User: My target is salivary lipocalin from the pig family: MKLLLLLCLGLTLASSHKEAGQDVVTSNFDASKIAGEWYSILLASDAKENIEENGSMRVFVEHIRVLDNSSLAFKFQRKVNGECTDFYAVCDKVGDGVYTVAYYGENKFRLLEVNYSDYVILHLVNVNGDKTFQLMEFYGRKPDVEPKLKDKFVEICQQYGIIKENIIDLTKIDRCFQLRGSGGVQESSAE
My starting design is a 64-residue minibinder: SFKEIYQYIVKLLFNPKDLNEKGLEEIQKYVKNIKKADGDFSEEEFKQLEKLLKILIKEFEKKQ

A model of the two together, with the target as the first chain:
């Protein structure tokens, strides 16, 4: 049993079929290049209640720091009783582009695709007692991205069994931009 | 509460100019007193606070 797991680990390195030269990476991530300002663009889940209004996972990322112990520190916003509020979390590294964090349960997430100057797509599994759900997130370096990238996110979500109706375009809602320290960006109005 | 102190410590990692030697000593003293009091935080929560404090100390030392 343990020996079979070791053999499978050696054979299961998933990579995108996309070639280098488009600056999209799917493995051997350089966390130092993931640091800095980000915007939450798209959010999806197979448990829609967690990403709807008042959902614990309806979060808006602002900034990522890489710590000396390889942890990632996140600054993000969330609405609490209609009021935008700052939140912070530290995620522990457990593998190449793989992290864990305690947040309304135990979460393990993997960076699926990174273009360091443009976007991040990540997949997260939450376990809370005997319940579990998936979350898919799209971050952009800018407050919005081109429709082609939104279509790619939809296709990836569907490959993970997340239906299109469970995908939210966060650019159409209030993302608490007034709390961000960067200022000076155009923001979408509340939907 | 644990959430409040957790949020405060990680917030300082994003605002190192607000972290000074006096503030760090106060956080260290607070975490030490919680350990002695026993009962407000679980062992896992206390371990998380100690880990965050070590990270914060390293960040303060780098910014000197």
């Amino acid at each position: 049993m343990k020996l079979l797991l070791l053999l499978c680990l050696g054979l299961t390195l998933a990579s995108s079929h996309k070639e280098a030269g488009q600056d999209v990476v799917t493995s051997n991530f350089d966390a130092s290049k993931i640091a800095g300002e980000w915007y939450s663009i798209l959010l999806a889940s197979d448990a829609k209640e967690n990403i709807e209004e008042n959902g614990s996972m309806r979060v808006f990322v602002e900034h990522i720091r890489v710590l000396d112990n390889s942890s990632l520190a996140f600054k993000f916003q969330r609405k609490v009783n209609g009021e935008c509020t700052d939140f912070y979390a530290v995620c522990d590294k457990v593998g190449d582009g793989v992290y864990t964090v305690a947040y309304y349960g135990e979460n393990k997430f993997r960076l699926l695709e990174v273009n360091y100057s443009d976007y991040v797509i990540l997949h997260l599994v939450n376990v809370n007692g005997d319940k579990t759900f998936q979350l898919m997130e799209f971050y952009g370096r800018k407050p919005d991205v081109e429709p082609k990238l939104k279509d790619k996110f939809v296709e990836i979500c569907q490959q993970y069994g997340i239906i299109k109706e469970n995908i939210i375009d966060l650019t159409k809602i209030d993302r608490c931009f007034q709390l961000r320290g960067s200022g000076g960006v155009q923001e979408s109005s509340a939907e | 509460s644990f959430k409040e102190i957790y949020q405060y410590i990680v917030k300082l990692l994003f605002n190192p100019k607000d972290l000074n030697e006096k503030g760090l000593e106060e956080i260290q003293k607070y975490v030490k007193n919680i350990k002695k009091a026993d009962g407000d935080f679980s062992e896992e929560e206390f371990k998380q606070l100690e880990k965050l404090l070590k990270i914060l100390i390293k960040e303060f030392e780098k910014k000197q």
How does it sit on the target?

Expert: Every structure and outcome here is a computational prediction, assessed at the interface rather than measured. The binder lays its first and third helices across the target's strands.

On helix 1, Y6 and Q7 hydrogen-bond to the backbone of target V90 and Y88, respectively. Binder V10 and K11 rest against target Y88, L13 meets target L67, and F14 nestles among target H63, R65, A73, F74, K75 and Y88. On helix 3, L52 touches target V90 and I55 touches target L67 and N69, while K51, E59 and K62 form salt bridges with target D92, R65 and D68, respectively. This design is our first baseline.

User: What does Y6R+L52I+E59Q do to the binder?

Expert: It ranks lower, so the baseline stands. R6 trades tyrosine's hydrogen bond to target V90 for a salt bridge with target D92. Residue 52 moves from target V90 to L67, and Q59 replaces the salt bridge to target R65 with a hydrogen bond. The whole binder shifts too, so no single mutation can be blamed.

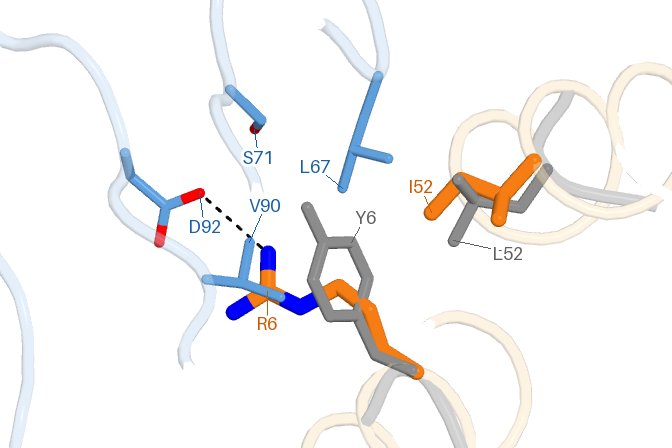
Y6R+L52I near target L67, V90 and D92, with the old binder overlaid on the new pose, old side chains gray, new ones orange and target residues blue. These views use one predicted model apiece and draw its polar contacts as dashes; the discussion ignores those that don't recur across predictions.

User: What about Q7E alone?

Expert: It is predicted to weaken binding greatly. Glutamine lies against target F87 and Y88 and bonds to the latter's backbone, whereas glutamate only grazes them, and binder Y6, L52 and K62 lose packing too. Glutamate is similar in size but charged and lacks the amide hydrogen-bond donor, which may explain the loss.

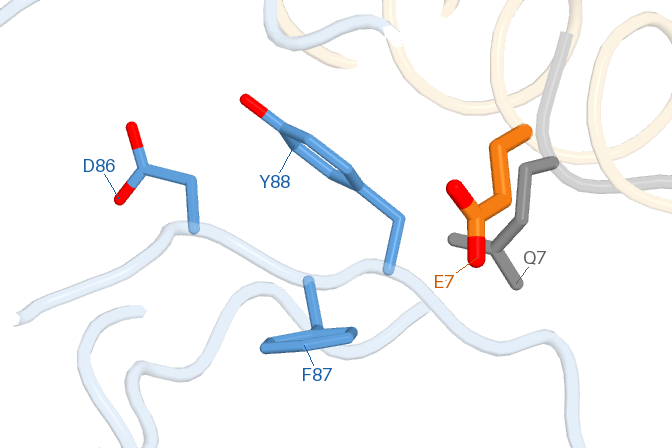
Q7E beside target D86, F87 and Y88.

User: And F2Y+N15D+L53F?

Expert: These are predicted to be tolerated, ranking about level with the baseline, which stays. Binder positions 2 and 53 make no lasting target contact before or after, and loop residue 15 gives up only a faint touch on target Y88.

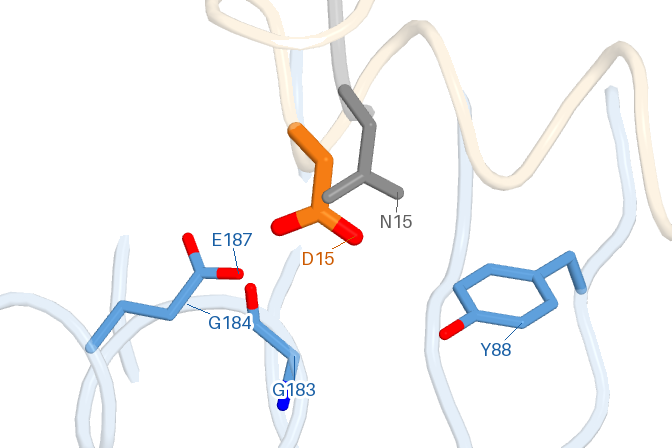
N15D with target Y88, G183, G184 and E187.

User: How does Q7S+V10L+F14L fare?

Expert: It ranks far lower, and the model cannot place the binder reliably. All the replaced residues lie against target Y88, so changing them together plausibly dismantles the center of the interface, though their effects cannot be separated.

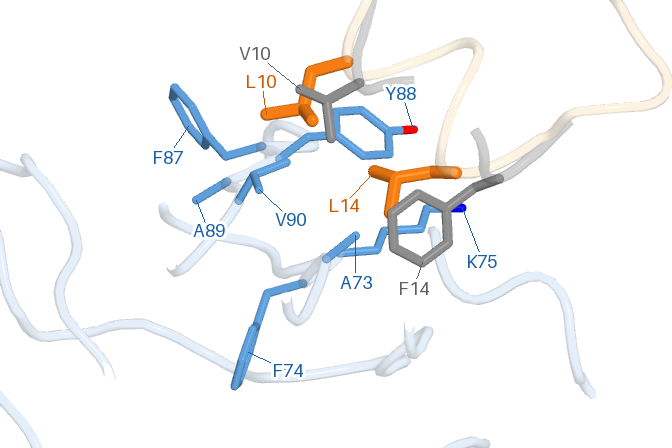
F14L and V10L overlaid on the earlier pose, near target A73, K75, Y88 and V90.

User: What happens with Q7Y?

Expert: The prediction is that it is very damaging. Tyrosine still leans on target Y88, but its hydrogen bond goes to the backbone of target D86 instead, and binder Y6 and K62 lose packing. Together with Q7E, this suggests that glutamine's particular reach and bonding suit this strand.

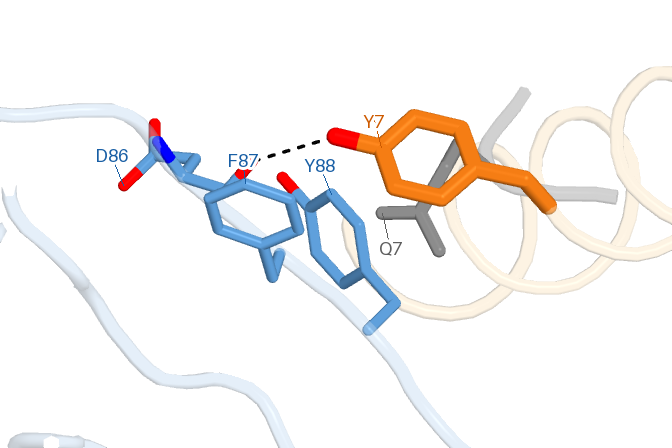
Q7Y beside target D86, F87 and Y88.

User: What about F14L+N15G+K51L?

Expert: By the model, this design is far less likely to bind. No dependable pose emerges. Leucine may fill the F14 site less well than a broad ring, and L51 cannot form a salt bridge with target D92, but either explanation is an inference.

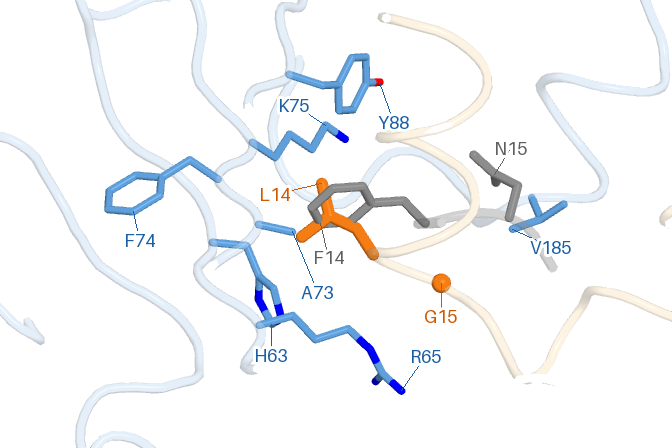
F14L and N15G with target H63, R65, A73, F74, K75 and Y88.

User: And K3G+I55L+K62F?

Expert: That design ranks lower. L55 keeps isoleucine's contact with target N69 but loses target L67, and F62 gives up lysine's pairing with target D68, although binder V10 gains contact with target A89. Position 3 stays off the interface, where glycine might still loosen the helix.

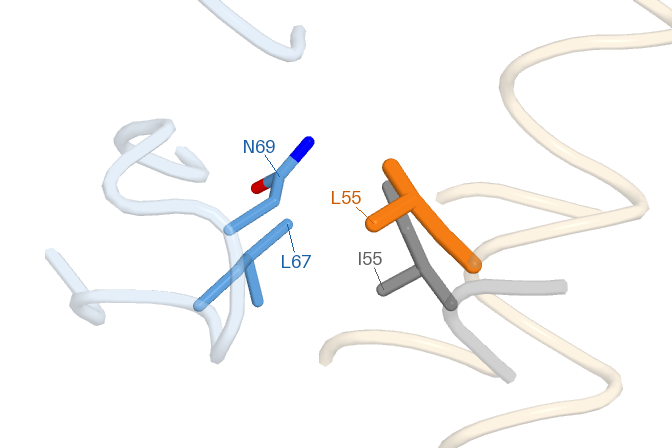
I55L beside target L67 and N69.

User: What does Q7F+L13D+K51Y do?

Expert: It is predicted to weaken binding sharply, leaving the binder's placement uncertain. The F7 side chain cannot hydrogen-bond to target Y88, D13 puts a charge where leucine meets nonpolar target L67, and Y51 lacks the charge that pairs with target D92. Any of these could contribute.

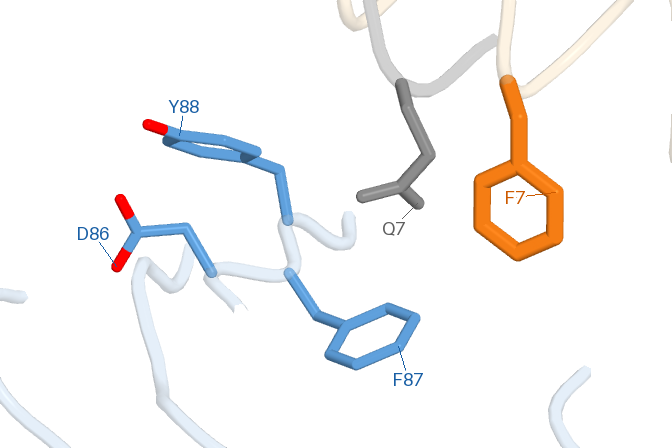
Q7F overlaid on the earlier pose, near target D86, F87 and Y88.

User: How about Y6R+K11R+K62R?

Expert: It ranks far lower, so the starting design remains the baseline. R11 still rests on target Y88, but R6 loses tyrosine's hold on target A89 and V90, and R62 does not keep the bridge to target D68. The binder shifts, and its Q7, L13 and I55 also lose packing.

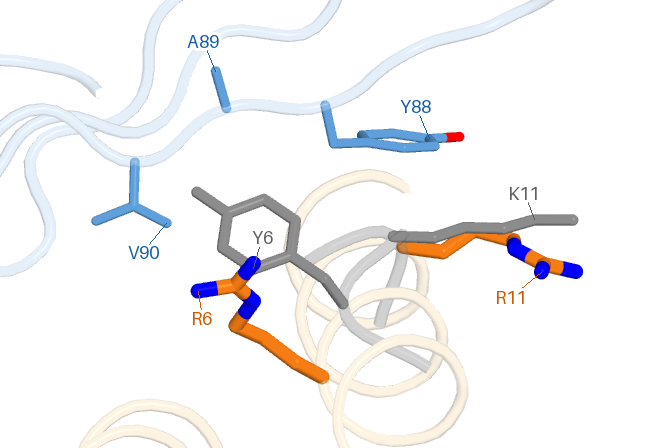
Y6R and K11R near target Y88, A89 and V90.

User: And K11R by itself?

Expert: It ranks higher and becomes the baseline. Both lysine and arginine lie against target Y88, so the contacts alone do not explain the gain. Arginine's flat, charged end may sit better against the aromatic ring. This also suggests that the previous design's trouble comes from its other mutations or from the combination.

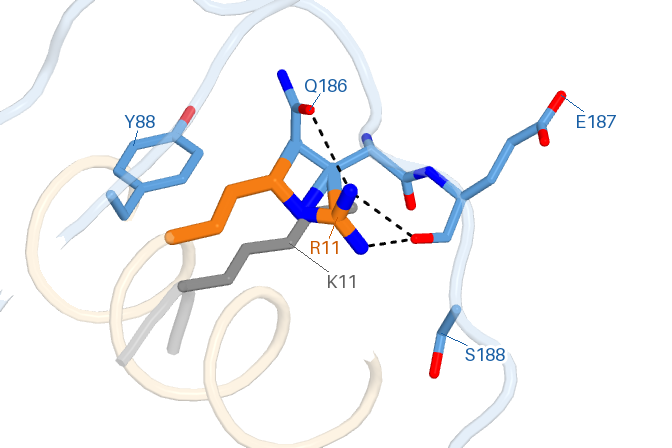
K11R with target Y88, Q186, E187 and S188.

User: What about R11N at that same position?

Expert: It is predicted to be highly damaging, and R11 stays. Asparagine keeps contact with target Y88 and even adds a hydrogen bond to it. Comparing lysine, arginine and asparagine suggests that length and positive charge matter more here than the added bond.

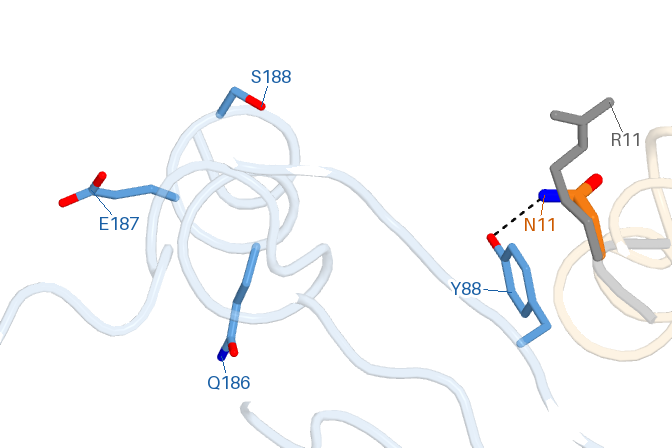
R11N with target Y88, Q186, E187 and S188.

User: How does Q7N+L13K+K51R compare?

Expert: It falls far below the baseline in rank, with no trustworthy pose. N7 retains an amide but may be too short for the backbone of target Y88, and K13 brings charge toward target L67. R51 preserves its positive charge, though its own effect is not isolated.

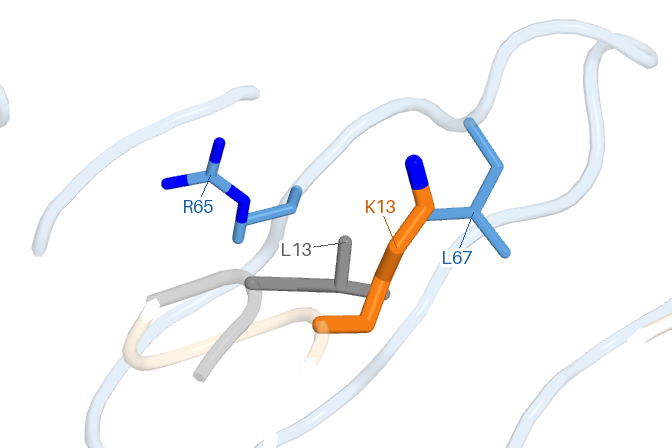
L13K beside target R65 and L67.

User: What happens with G39P+S42T+K62A?

Expert: This combination is predicted to strengthen binding, and it joins R11 in the baseline. Binder loop positions 39 and 42 remain off the interface. A62 gives up the salt bridge to target D68, but binder E59 also no longer sits close to that like-charged residue. Less repulsion or a stiffer loop might help, though no mutation can take the credit alone.

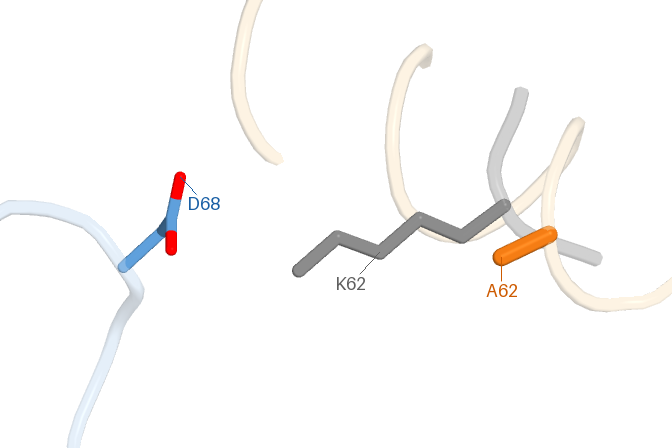
K62A beside target D68.

User: And P16L?

Expert: The model makes binding much less likely, so P16 stays. Proline has no lasting target contact, and leucine merely brushes target R65, which does not explain so large a drop. Proline may help shape the loop that follows binder F14.

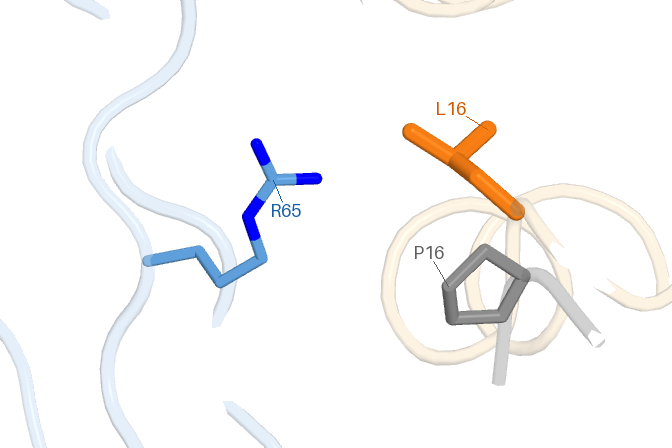
P16L beside target R65.

User: What does S1G+L19V+Q48R do?

Expert: It ranks far lower and is not kept. Binder positions 1 and 19 do not engage the target in either design, while residue 48 goes from no stable contact to skimming target A102 and E106. The contacts offer no clear cause.

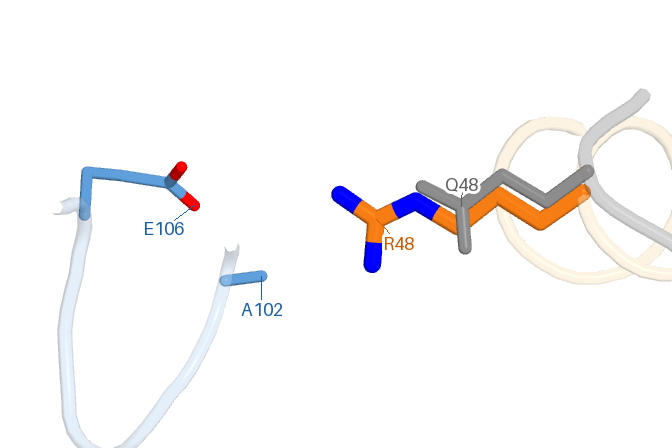
Q48R near target A102 and E106.

User: What about F2Y+N15Y+Q48R?

Expert: It is predicted to be advantageous and becomes the baseline. Where N15 only grazes target Y88, Y15 lies against target K75 and hydrogen-bonds to it. R48 now forms a salt bridge with target E106, while Y2 stays clear of the target. The new contacts plausibly extend the interface, but Q48R also appears in the previous design, so its value may depend on the accompanying mutations.

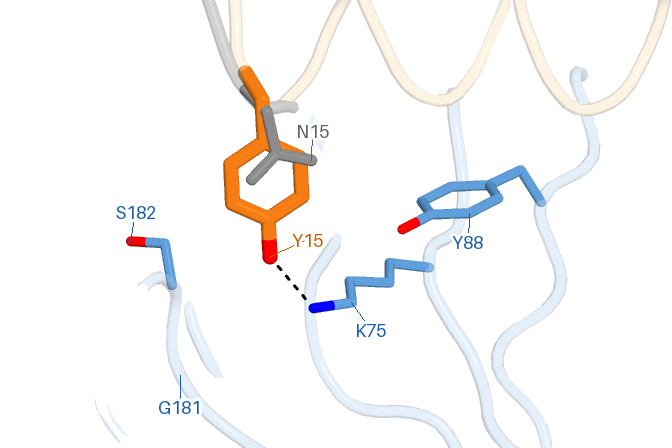
N15Y with target K75, Y88, G181 and S182.

User: And Y6F+L13S+R48W?

Expert: It ranks far lower, and the model finds no convincing placement. F6 lacks the hydroxyl for bonding to the backbone of target V90, S13 offers little nonpolar surface to target L67, and W48 cannot form a salt bridge with target E106. Each is a plausible cause, and the baseline holds.

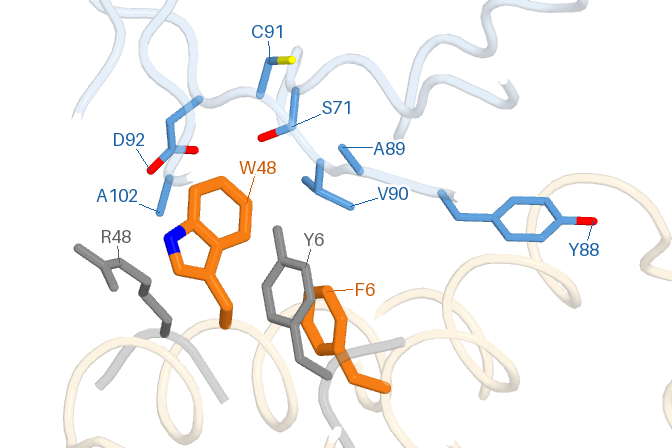
R48W and Y6F near target A89, V90, D92 and A102.

User: Which design is best overall?

Expert: The current baseline, which ranks far higher than the start and has a confidently predicted interface. It carries F2Y+K11R+N15Y+G39P+S42T+Q48R+K62A, giving this sequence: SYKEIYQYIVRLLFYPKDLNEKGLEEIQKYVKNIKKADPDFTEEEFKRLEKLLKILIKEFEAKQ

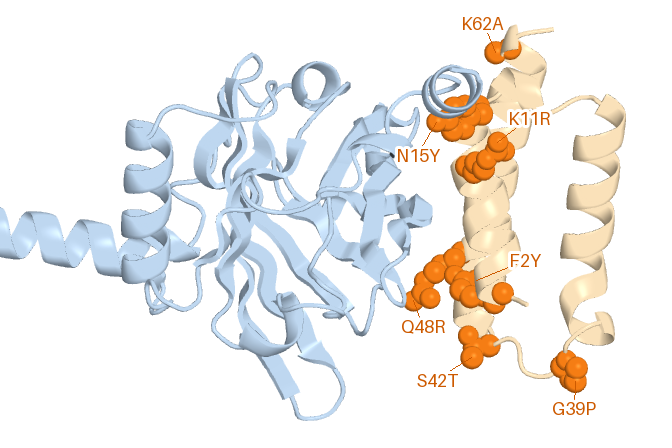
The final complex, with the target pale blue, the binder pale orange and side chains that differ from the start as orange spheres.

User: What does this target want from a binder?

Expert: The predictions favor a helix lying along target F87 to V90, with tyrosine at binder position 6 and glutamine at 7 bonding to that strand's backbone. They favor arginine at 11 against target Y88 and proline at 16 in the following loop. Single mutations support the choices at 7, 11 and 16 most directly.

The best-ranked design also keeps nonpolar side chains on the target's strands: V10 and L52 on target V90, L13 and I55 on target L67, and aromatic F14 in the patch around target A73. Around them, binder Y15 meets target K75, positive R48 and K51 pair with target E106 and D92, and negative E59 pairs with target R65. The evidence for these, and for Y6, comes from combined mutations and is less certain. The salt bridge to target D68 appears dispensable.

The predictions disfavor glutamate or tyrosine at binder position 7, asparagine at 11 and leucine at 16. More tentatively, they disfavor replacing Y6, making position 13 polar or charged, and shrinking F14 to leucine.